# A nanobody against an HPr family phosphocarrier protein

A tryptophan, the only one in its chain, sits on a strand of this HPr family phosphocarrier protein from Bacillaceae. Around it, strands bearing methionine, histidine, valine and isoleucine side chains run into loops studded with aspartates. The binder facing this surface is a nanobody of 122 residues.

Target sequence: MIIPFQFKEKDDVVKLNKIATNYSFDIWIHNDDQMVDAKTILALYTLPFNKELKLVFDNDVNSRLLVEEMRLFVKRRK

Starting binder: EVQVVESGGGLVQPGGSLRLSCAASGFSSSSGIFIFGWYRQAPGNQHERVAIIDLTTSTDYPDSVKGRFTISRDNAKNTGYLQMNSLKSEDTAVYYCATWIRLSYAYGTRYWGQGTQVTVSS

Computed backbone of the complex, before any changes:
């Protein structure tokens, strides 16, 4: 599963990390240069703001709640 | 030791088709490839993303190629493919395959191929 998003403000990194840590499966972020673990907060700070990022994870039964949380996250951010 | 090799480039007329292949090797069979990506670079330009595909076969394309290009993968062969249809002169570039393989806990490592030339000219 691939979901586009951006970090627009500082709090977005912490919010995304908190979402990701609720799930036991691997969650990655990809930006054509980097592929980093969404559950490792220090790695997330290496990612650029105001540029398209992609959340990448397995699409199974346990990931459907993550999809809905990301829809709300992206929707609130314009 | 990790090797990524593209093939299938060439000269084709506008409206034609090409299929590119990307074979990856030199890593443990247990380390699967998380993402295959195709990128292209025309002289004097930066790399442009053309397509990416993840382990679940979810894909992403820029508007410039949507509906004309299709990325796919064969995980048993560690091979990615790019089917390019309705080719235009602006598609002329060197096409590069990139792969992301997990070799550390927090990062995927990217490996590039050498590139394959695609030329669309009448």
């Amino acid at each position: 599963m691939i979901i586009p998003f951006q970090f627009k403000e500082k709090d977005d990194v912490v919010k995304l990390n908190k979402i990701a840590t609720n799930y036991s499966f691997d969650i990655w972020i990809h930006n054509d240069d980097q592929m980093v673990d969404a559950k490792t907060i220090l790695a997330l700070y290496t990612l650029p703001f105001n540029k398209e990022l992609k959340l990448v994870f397995d699409n199974d039964v346990n990931s459907r709640l993550l999809v809905e949380e990301m829809r709300l996250f992206v929707k609130r951010r314009k | 030791e990790v090797q990524v090799v593209e093939s299938g480039g060439g000269l084709v007329q506008p409206g034609g088709s090409l299929r590119l292949s990307c074979a990856a090797s030199g890593f443990s069979s247990s380390s699967g490839i998380f993402i295959f990506g195709w990128y292209r670079q025309a002289p004097g330009n930066q790399h442009e993303r053309v397509a990416i595909i993840d382990l679940t076969t979810s894909t992403d394309y820029p508007d410039s190629v949507k509906g004309r290009f299709t990325i796919s993968r064969d995980n048993a062969k560690n091979t990615g493919y790019l089917q390019m249809n309705s080719l235009k002169s602006e598609d002329t570039a060197v096409y590069y395959c990139a792969t992301w393989i997990r070799l550390s806990y927090a990062y995927g490592t990217r490996y590039w191929g050498q590139g394959t030339q695609v030329t669309v000219s009448s």

All structures and outcomes described here are computed predictions, and none has been measured in an experiment. Each variant is made from the running best, initially the starting binder, and compared with it. Residues are numbered sequentially along each chain, with no antibody numbering scheme.

## CDR2, CDR3 and the target's aspartate pair

The binder's Leu55, in CDR2, makes no lasting contact with the target. What is the expected binding outcome of glutamate in place of Leu55?

Probably much diminished binding. The variant cannot be placed on the target with confidence, and the edit is dropped. No lost contact explains this, though the new negative charge may be unwelcome near the target's Asp58.

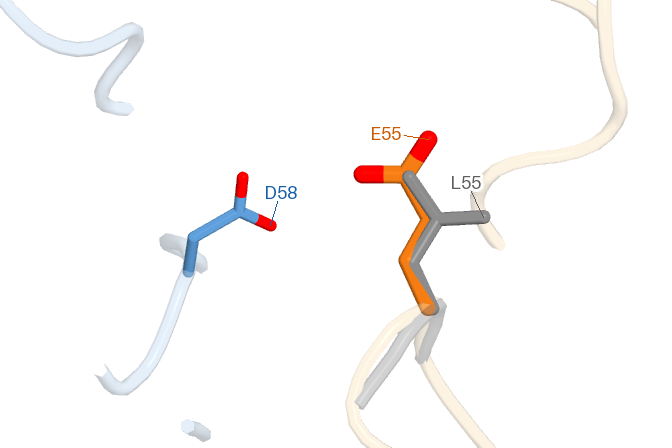
Glutamate (orange) in place of Leu55 (gray), laid onto the earlier pose, with the target's Asp58 in blue. Each close-up shows one of several predicted models, with close polar atoms joined by dashes; the text counts only contacts that most of the models share.

The binder's Ile35, in CDR1, rests against the target's His30 and Val56, while its Trp100, in CDR3, covers the target's His30, Asp32 and Met35. Is leucine in place of Ile35, together with phenylalanine in place of Trp100, expected to enhance or reduce affinity?

It is expected to reduce it sharply, so neither edit is kept. No reliable pose emerges. Both side chains remain hydrophobic, which suggests that shape matters here, but either edit could be responsible.

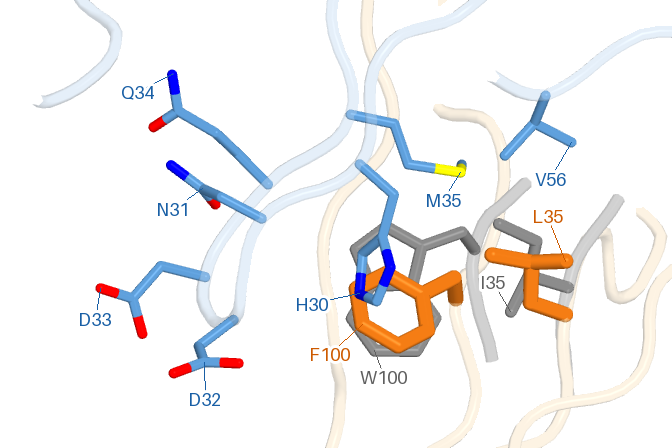
Phenylalanine in place of Trp100 and leucine in place of Ile35, with the target's His30 through Met35 and Val56.

Is leucine in place of Trp100, a single edit to the binder's contact with the target's His30, Asp32 and Met35, likely to harm binding?

Yes, it is likely very harmful, and tryptophan stays. The model finds no convincing arrangement of the complex. A small branched side chain probably cannot span the surface that the broad, flat indole covers.

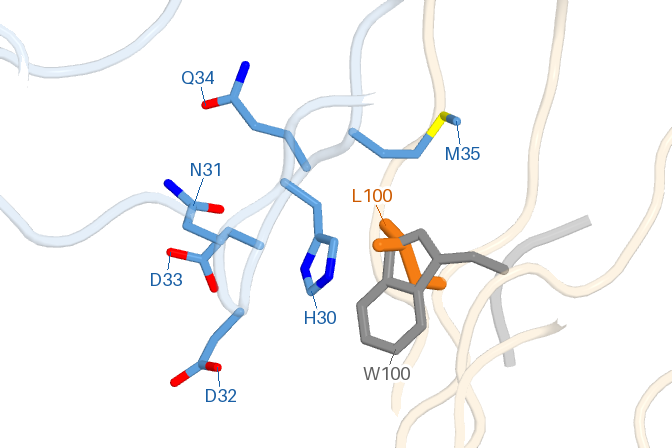
Leucine in place of Trp100, with the target's His30 through Met35.

The binder's Tyr105, in CDR3, only grazes the target's Trp28 and Asp37. What does phenylalanine in place of Tyr105 do to the strength of the complex?

Nothing notable is predicted, and the running best stands. Phenylalanine brushes the same residues, so the tyrosine hydroxyl appears to contribute little.

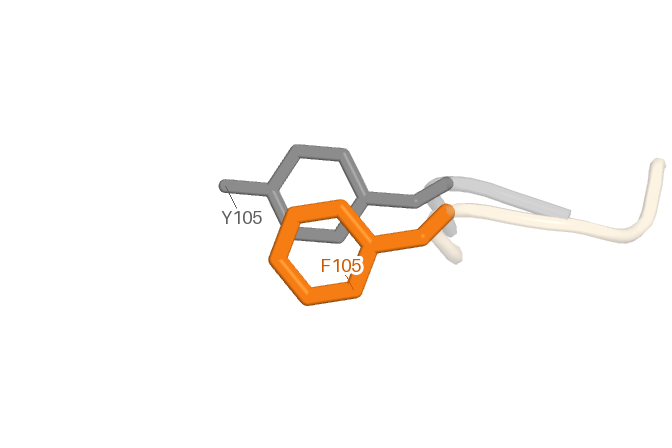
Phenylalanine in place of Tyr105, with no target residue near enough to draw.

While the binder's Trp100 lies against the target's His30, Asp32 and Met35, its CDR3 residue Arg110 hydrogen-bonds to the backbone of the target's Asp32 and forms a closely packed salt bridge with the adjacent Asp33. Does a variant with tyrosine in place of Trp100 and lysine in place of Arg110 outperform the running best?

No, it is predicted to underperform badly, and both edits are discarded. Its pose is uncertain. Keeping an aromatic ring and a positive charge is apparently not enough, although the two effects cannot be separated.

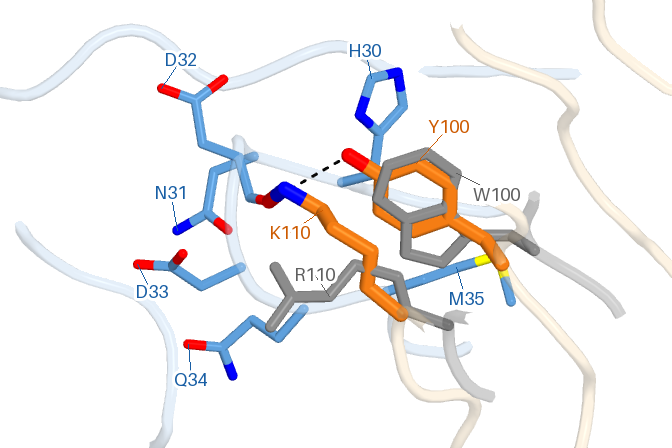
Tyrosine in place of Trp100 and lysine in place of Arg110, with the target's His30 through Met35.

True or false: asparagine in place of Arg110, the binder residue that holds the target's Asp32 backbone and Asp33 side chain, would boost affinity?

False; predicted affinity falls steeply, and arginine is retained. The complex has no dependable pose. Asparagine can donate hydrogen bonds, but it is short and neutral, so it cannot form the salt bridge and may not reach the backbone.

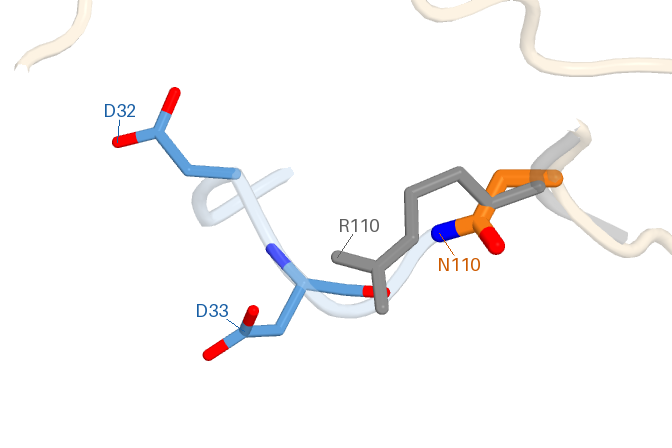
Asparagine in place of Arg110, laid onto the earlier pose, with the target's Asp32 and Asp33.

What is the expected binding outcome of serine in place of the binder's Arg110, at that same link to the target's Asp32 and Asp33?

Probably greatly diminished binding, leaving the running best unchanged. Again the binder cannot be positioned reliably. Serine is shorter still, and the result suggests that polarity alone does not satisfy this acidic loop.

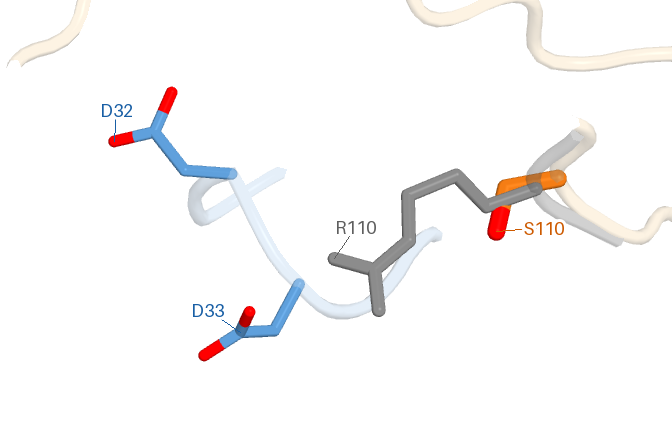
Serine in place of Arg110, laid onto the earlier pose, with the target's Asp32 and Asp33.

## Along the target's strands

The binder's Ala106, in CDR3, shares a backbone-to-backbone hydrogen bond with the target's Asp37 and touches its Thr40. Is glutamine in place of Ala106 expected to be affinity-enhancing or affinity-reducing?

It is expected to be neither, so alanine remains. Glutamine preserves both contacts. The hydrogen bond belongs to the main chain, and the longer neutral side chain seems to fit without adding anything.

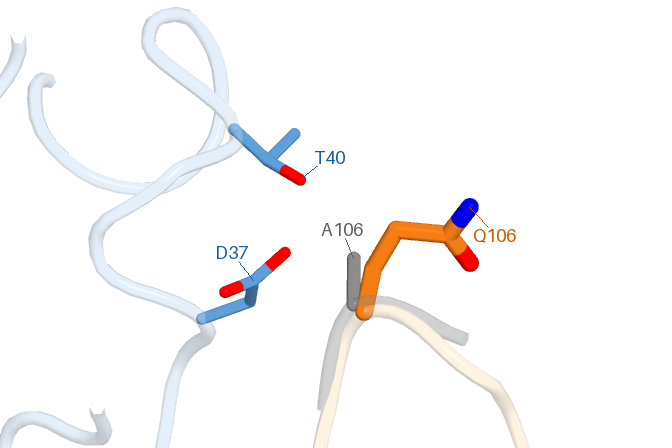
Glutamine in place of Ala106, with the target's Asp37 and Thr40.

The binder's Asp54, in CDR2, hydrogen-bonds to the backbone of the target's Met1 and sits against its Ile2 and Val56. Is tryptophan in place of Asp54 likely to be harmful to binding?

No, it is likely neutral, and it is not carried forward. The tryptophan meets the target's Ile2, Lys54 and Val56, but the hydrogen bond disappears, and the binder's Ile52 loses touch with the target's Ile2, His30 and Lys54. Gains and losses plausibly cancel.

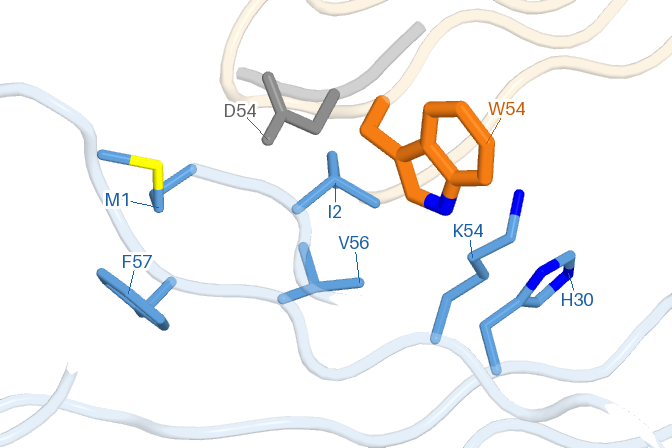
Tryptophan in place of Asp54, with target residues including Met1, Ile2, Lys54 and Val56.

The binder's Phe34, in CDR1, presses against the target's tryptophan, Trp28, and its Met35. What does leucine in place of Phe34 do to the strength of the complex?

It is predicted to strengthen it, and this variant becomes the running best. Leucine has the same partners, so the contacts alone do not explain the gain. A smaller, more flexible hydrophobic side chain may settle against them more easily than a rigid ring.

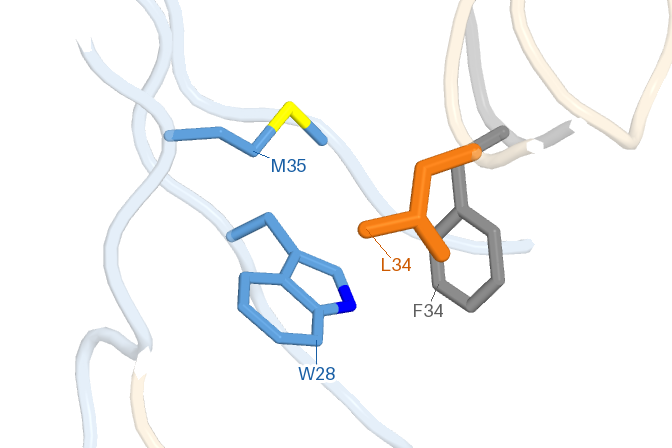
Leucine in place of Phe34, with the target's Trp28 and Met35.

The binder's Ala106 still pairs with the backbone of the target's Asp37 and touches its Thr40. Does the variant with arginine in place of Ala106 outperform the running best at binding?

No, it is predicted to fall far short and is set aside. No trustworthy pose is found. Since glutamine is tolerated, merely exceeding alanine's size is an unlikely cause; arginine's extra reach, or its positive charge near the target's Lys39, may be the trouble.

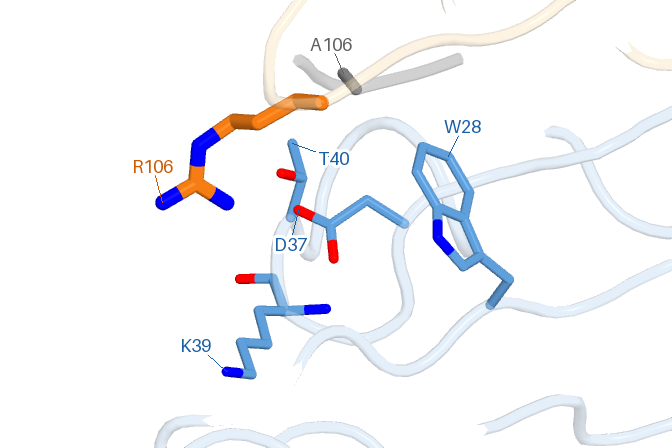
Arginine in place of Ala106, laid onto the earlier pose, with the target's Trp28, Asp37, Lys39 and Thr40.

The binder's Ile35 now contacts the target's His30 and Met35, and its Ile52, in CDR2, contacts the target's Ile2, His30 and Lys54. True or false: threonine in place of Ile35, with histidine in place of Ile52, would boost affinity?

False; computed affinity drops a long way, and both isoleucines stay. The binder's placement becomes uncertain. More polar side chains probably weaken the hydrophobic packing around the target's His30, though neither edit can be singled out.

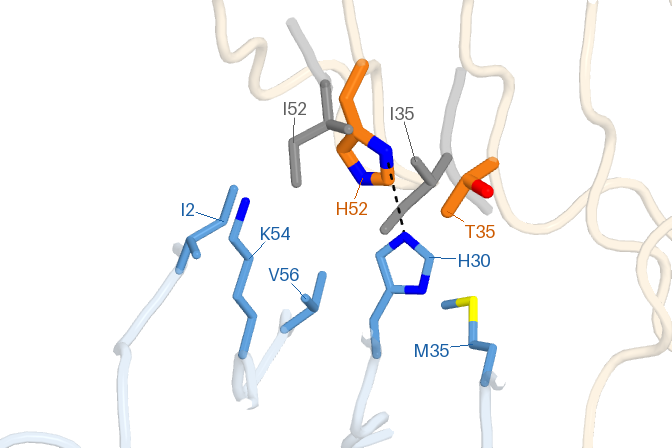
Histidine in place of Ile52 and threonine in place of Ile35, with the target's Ile2, His30, Met35, Lys54 and Val56.

## CDR2 and CDR3 at the flanks of the site

The binder's Thr57, in CDR2, has no consistent target contact, and its Tyr105 only skims the target's Trp28 and Asp37. What is the expected binding outcome of glycine in place of Thr57 with proline in place of Tyr105?

Probably improved binding, and both edits join the running best. Neither gains a contact, and the binder's Ile52 comes away from the target's His30, so the contacts offer no explanation. Glycine permits unusual backbone angles and proline restricts them, so either or both may favor a suitable loop shape.

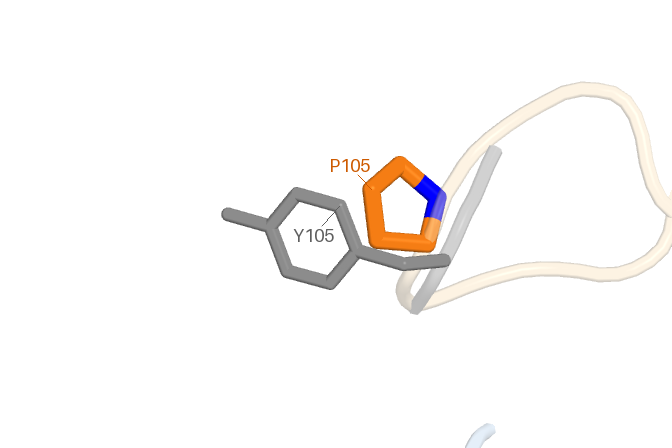
Proline in place of Tyr105, with no target residue near enough to draw.

The binder's Thr56, in CDR2, leans on the target's Asp58. Is tyrosine in place of Thr56 expected to enhance or reduce affinity?

It is expected to enhance it, and the edit is carried forward. Tyrosine keeps that contact and also reaches the target's Phe57. Its larger ring probably covers surface at the end of the strand that threonine leaves open.

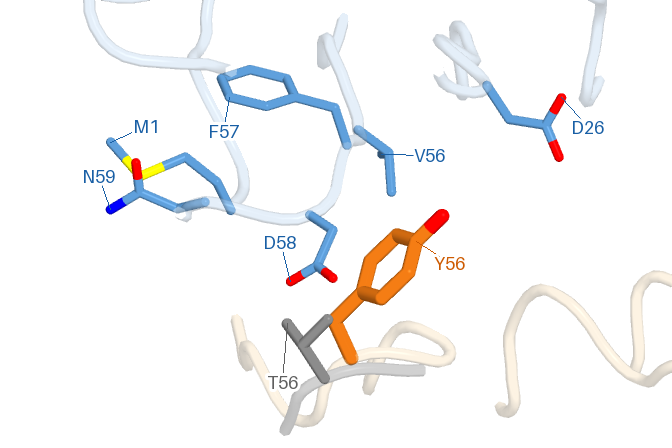
Tyrosine in place of Thr56, with target residues including Val56, Phe57 and Asp58.

The binder's Tyr56 now lies on the target's Phe57 and Asp58, while its Ala106 meets the target's Asp37 backbone and Thr40. Is isoleucine in place of Tyr56, with tyrosine in place of Ala106, likely to harm binding?

Yes, the likely harm is large, and neither edit is adopted. The model settles on no firm pose. Isoleucine may give up the ring's packing, or the new tyrosine may crowd the backbone pairing; this variant cannot distinguish the two.

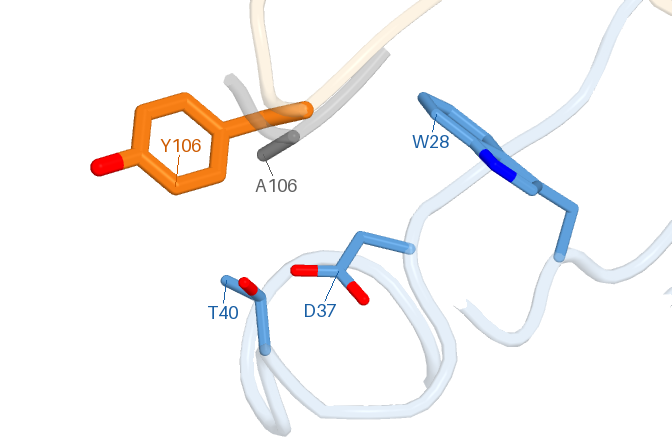
Tyrosine in place of Ala106, with the target's Trp28, Asp37 and Thr40.

The binder's Arg110 retains its hydrogen bond to the target's Asp32 backbone and its salt bridge with the target's Asp33. What does histidine in place of Arg110 do to the strength of the complex?

It greatly weakens the modelled complex, so arginine stays. Histidine makes only glancing contact with the aspartates. Shorter and mostly uncharged at neutral pH, it probably lacks the needed reach and charge, as do asparagine and serine.

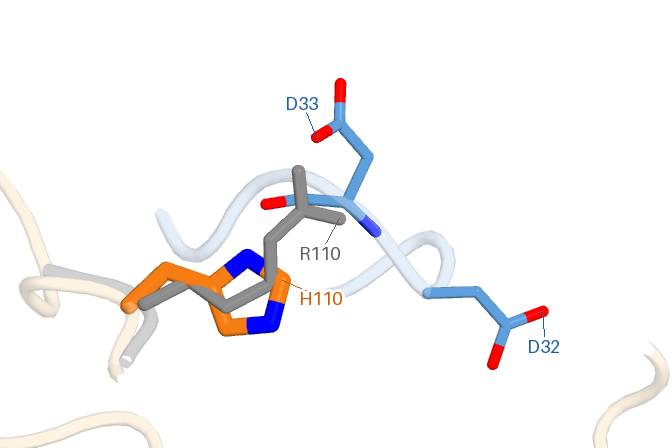
Histidine in place of Arg110, with the target's Asp32 and Asp33.

The binder's Leu55 now just brushes the target's Val56. Its Arg102, in CDR3, forms a salt bridge with the target's Asp26 and lies against the target's Trp28. Does a variant with tyrosine in place of Leu55 and valine in place of Arg102 outperform the running best?

No, it is predicted to underperform by a wide margin and is not kept. The pose shifts: the binder's Tyr55 finds no steady partner, and its Val102 only grazes the target's Asn22. The binder's Ile35 and Trp100 also lose contact with the target's Met35 and Asp33, respectively. Losing an arginine suited to both an acid and an aromatic ring is a plausible cause, but the tyrosine may contribute.

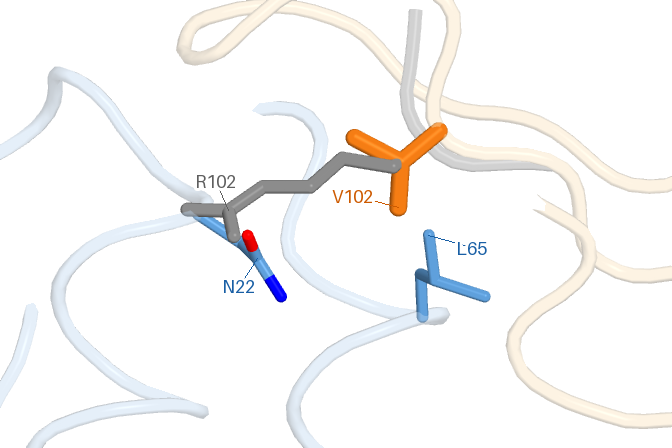
Valine in place of Arg102, with the old binder laid onto the new pose and the target's Asn22 and Leu65 drawn.

## The whole interface

The best design overall carries leucine in place of Phe34, tyrosine in place of Thr56, glycine in place of Thr57 and proline in place of Tyr105. It is predicted to bind far better than the starting binder, and its interface is modelled with confidence.

Its sequence: EVQVVESGGGLVQPGGSLRLSCAASGFSSSSGILIFGWYRQAPGNQHERVAIIDLYGSTDYPDSVKGRFTISRDNAKNTGYLQMNSLKSEDTAVYYCATWIRLSPAYGTRYWGQGTQVTVSS

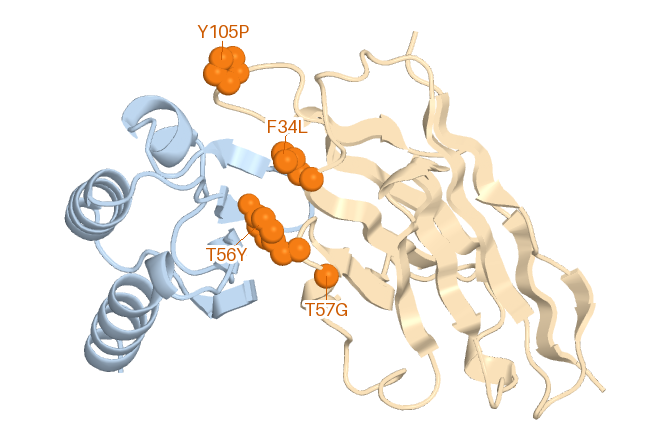
The final complex, with the target pale blue, the binder pale orange and the side chains that differ from the start as orange spheres.

The predictions favor hydrophobic packing across the target's strands. The binder's Trp100 supplies a broad ring over the target's His30, Met35 and aspartate pair, and in this design also hydrogen-bonds to the target's Asp33 backbone. Leucine is preferred to phenylalanine at binder position 34, against the target's Trp28 and Met35, and tyrosine to threonine at binder position 56, against the target's Phe57 and Asp58. The binder's Ile35 and Ile52 seem best left hydrophobic, though neither is tested alone.

Around this core, the predictions favor partners for the target's acids. The binder's Arg110 pairs with the target's Asp33, its Arg102 with the target's Asp26, and its unedited framework residues Tyr39 and Arg49 with the target's Asp32. The binder's Ala106 and Gly108 add backbone hydrogen bonds to the target's Asp37 and Met35. The binder's Gly57 and Pro105 are favored as a pair, perhaps for loop shape.

In the binder, the predictions argue against leucine at 100, shorter neutral side chains at 110, arginine at 106 and glutamate at 55. Paired edits also suggest caution about smaller rings at 100, a bulky ring at 106 and giving up the arginine at 102.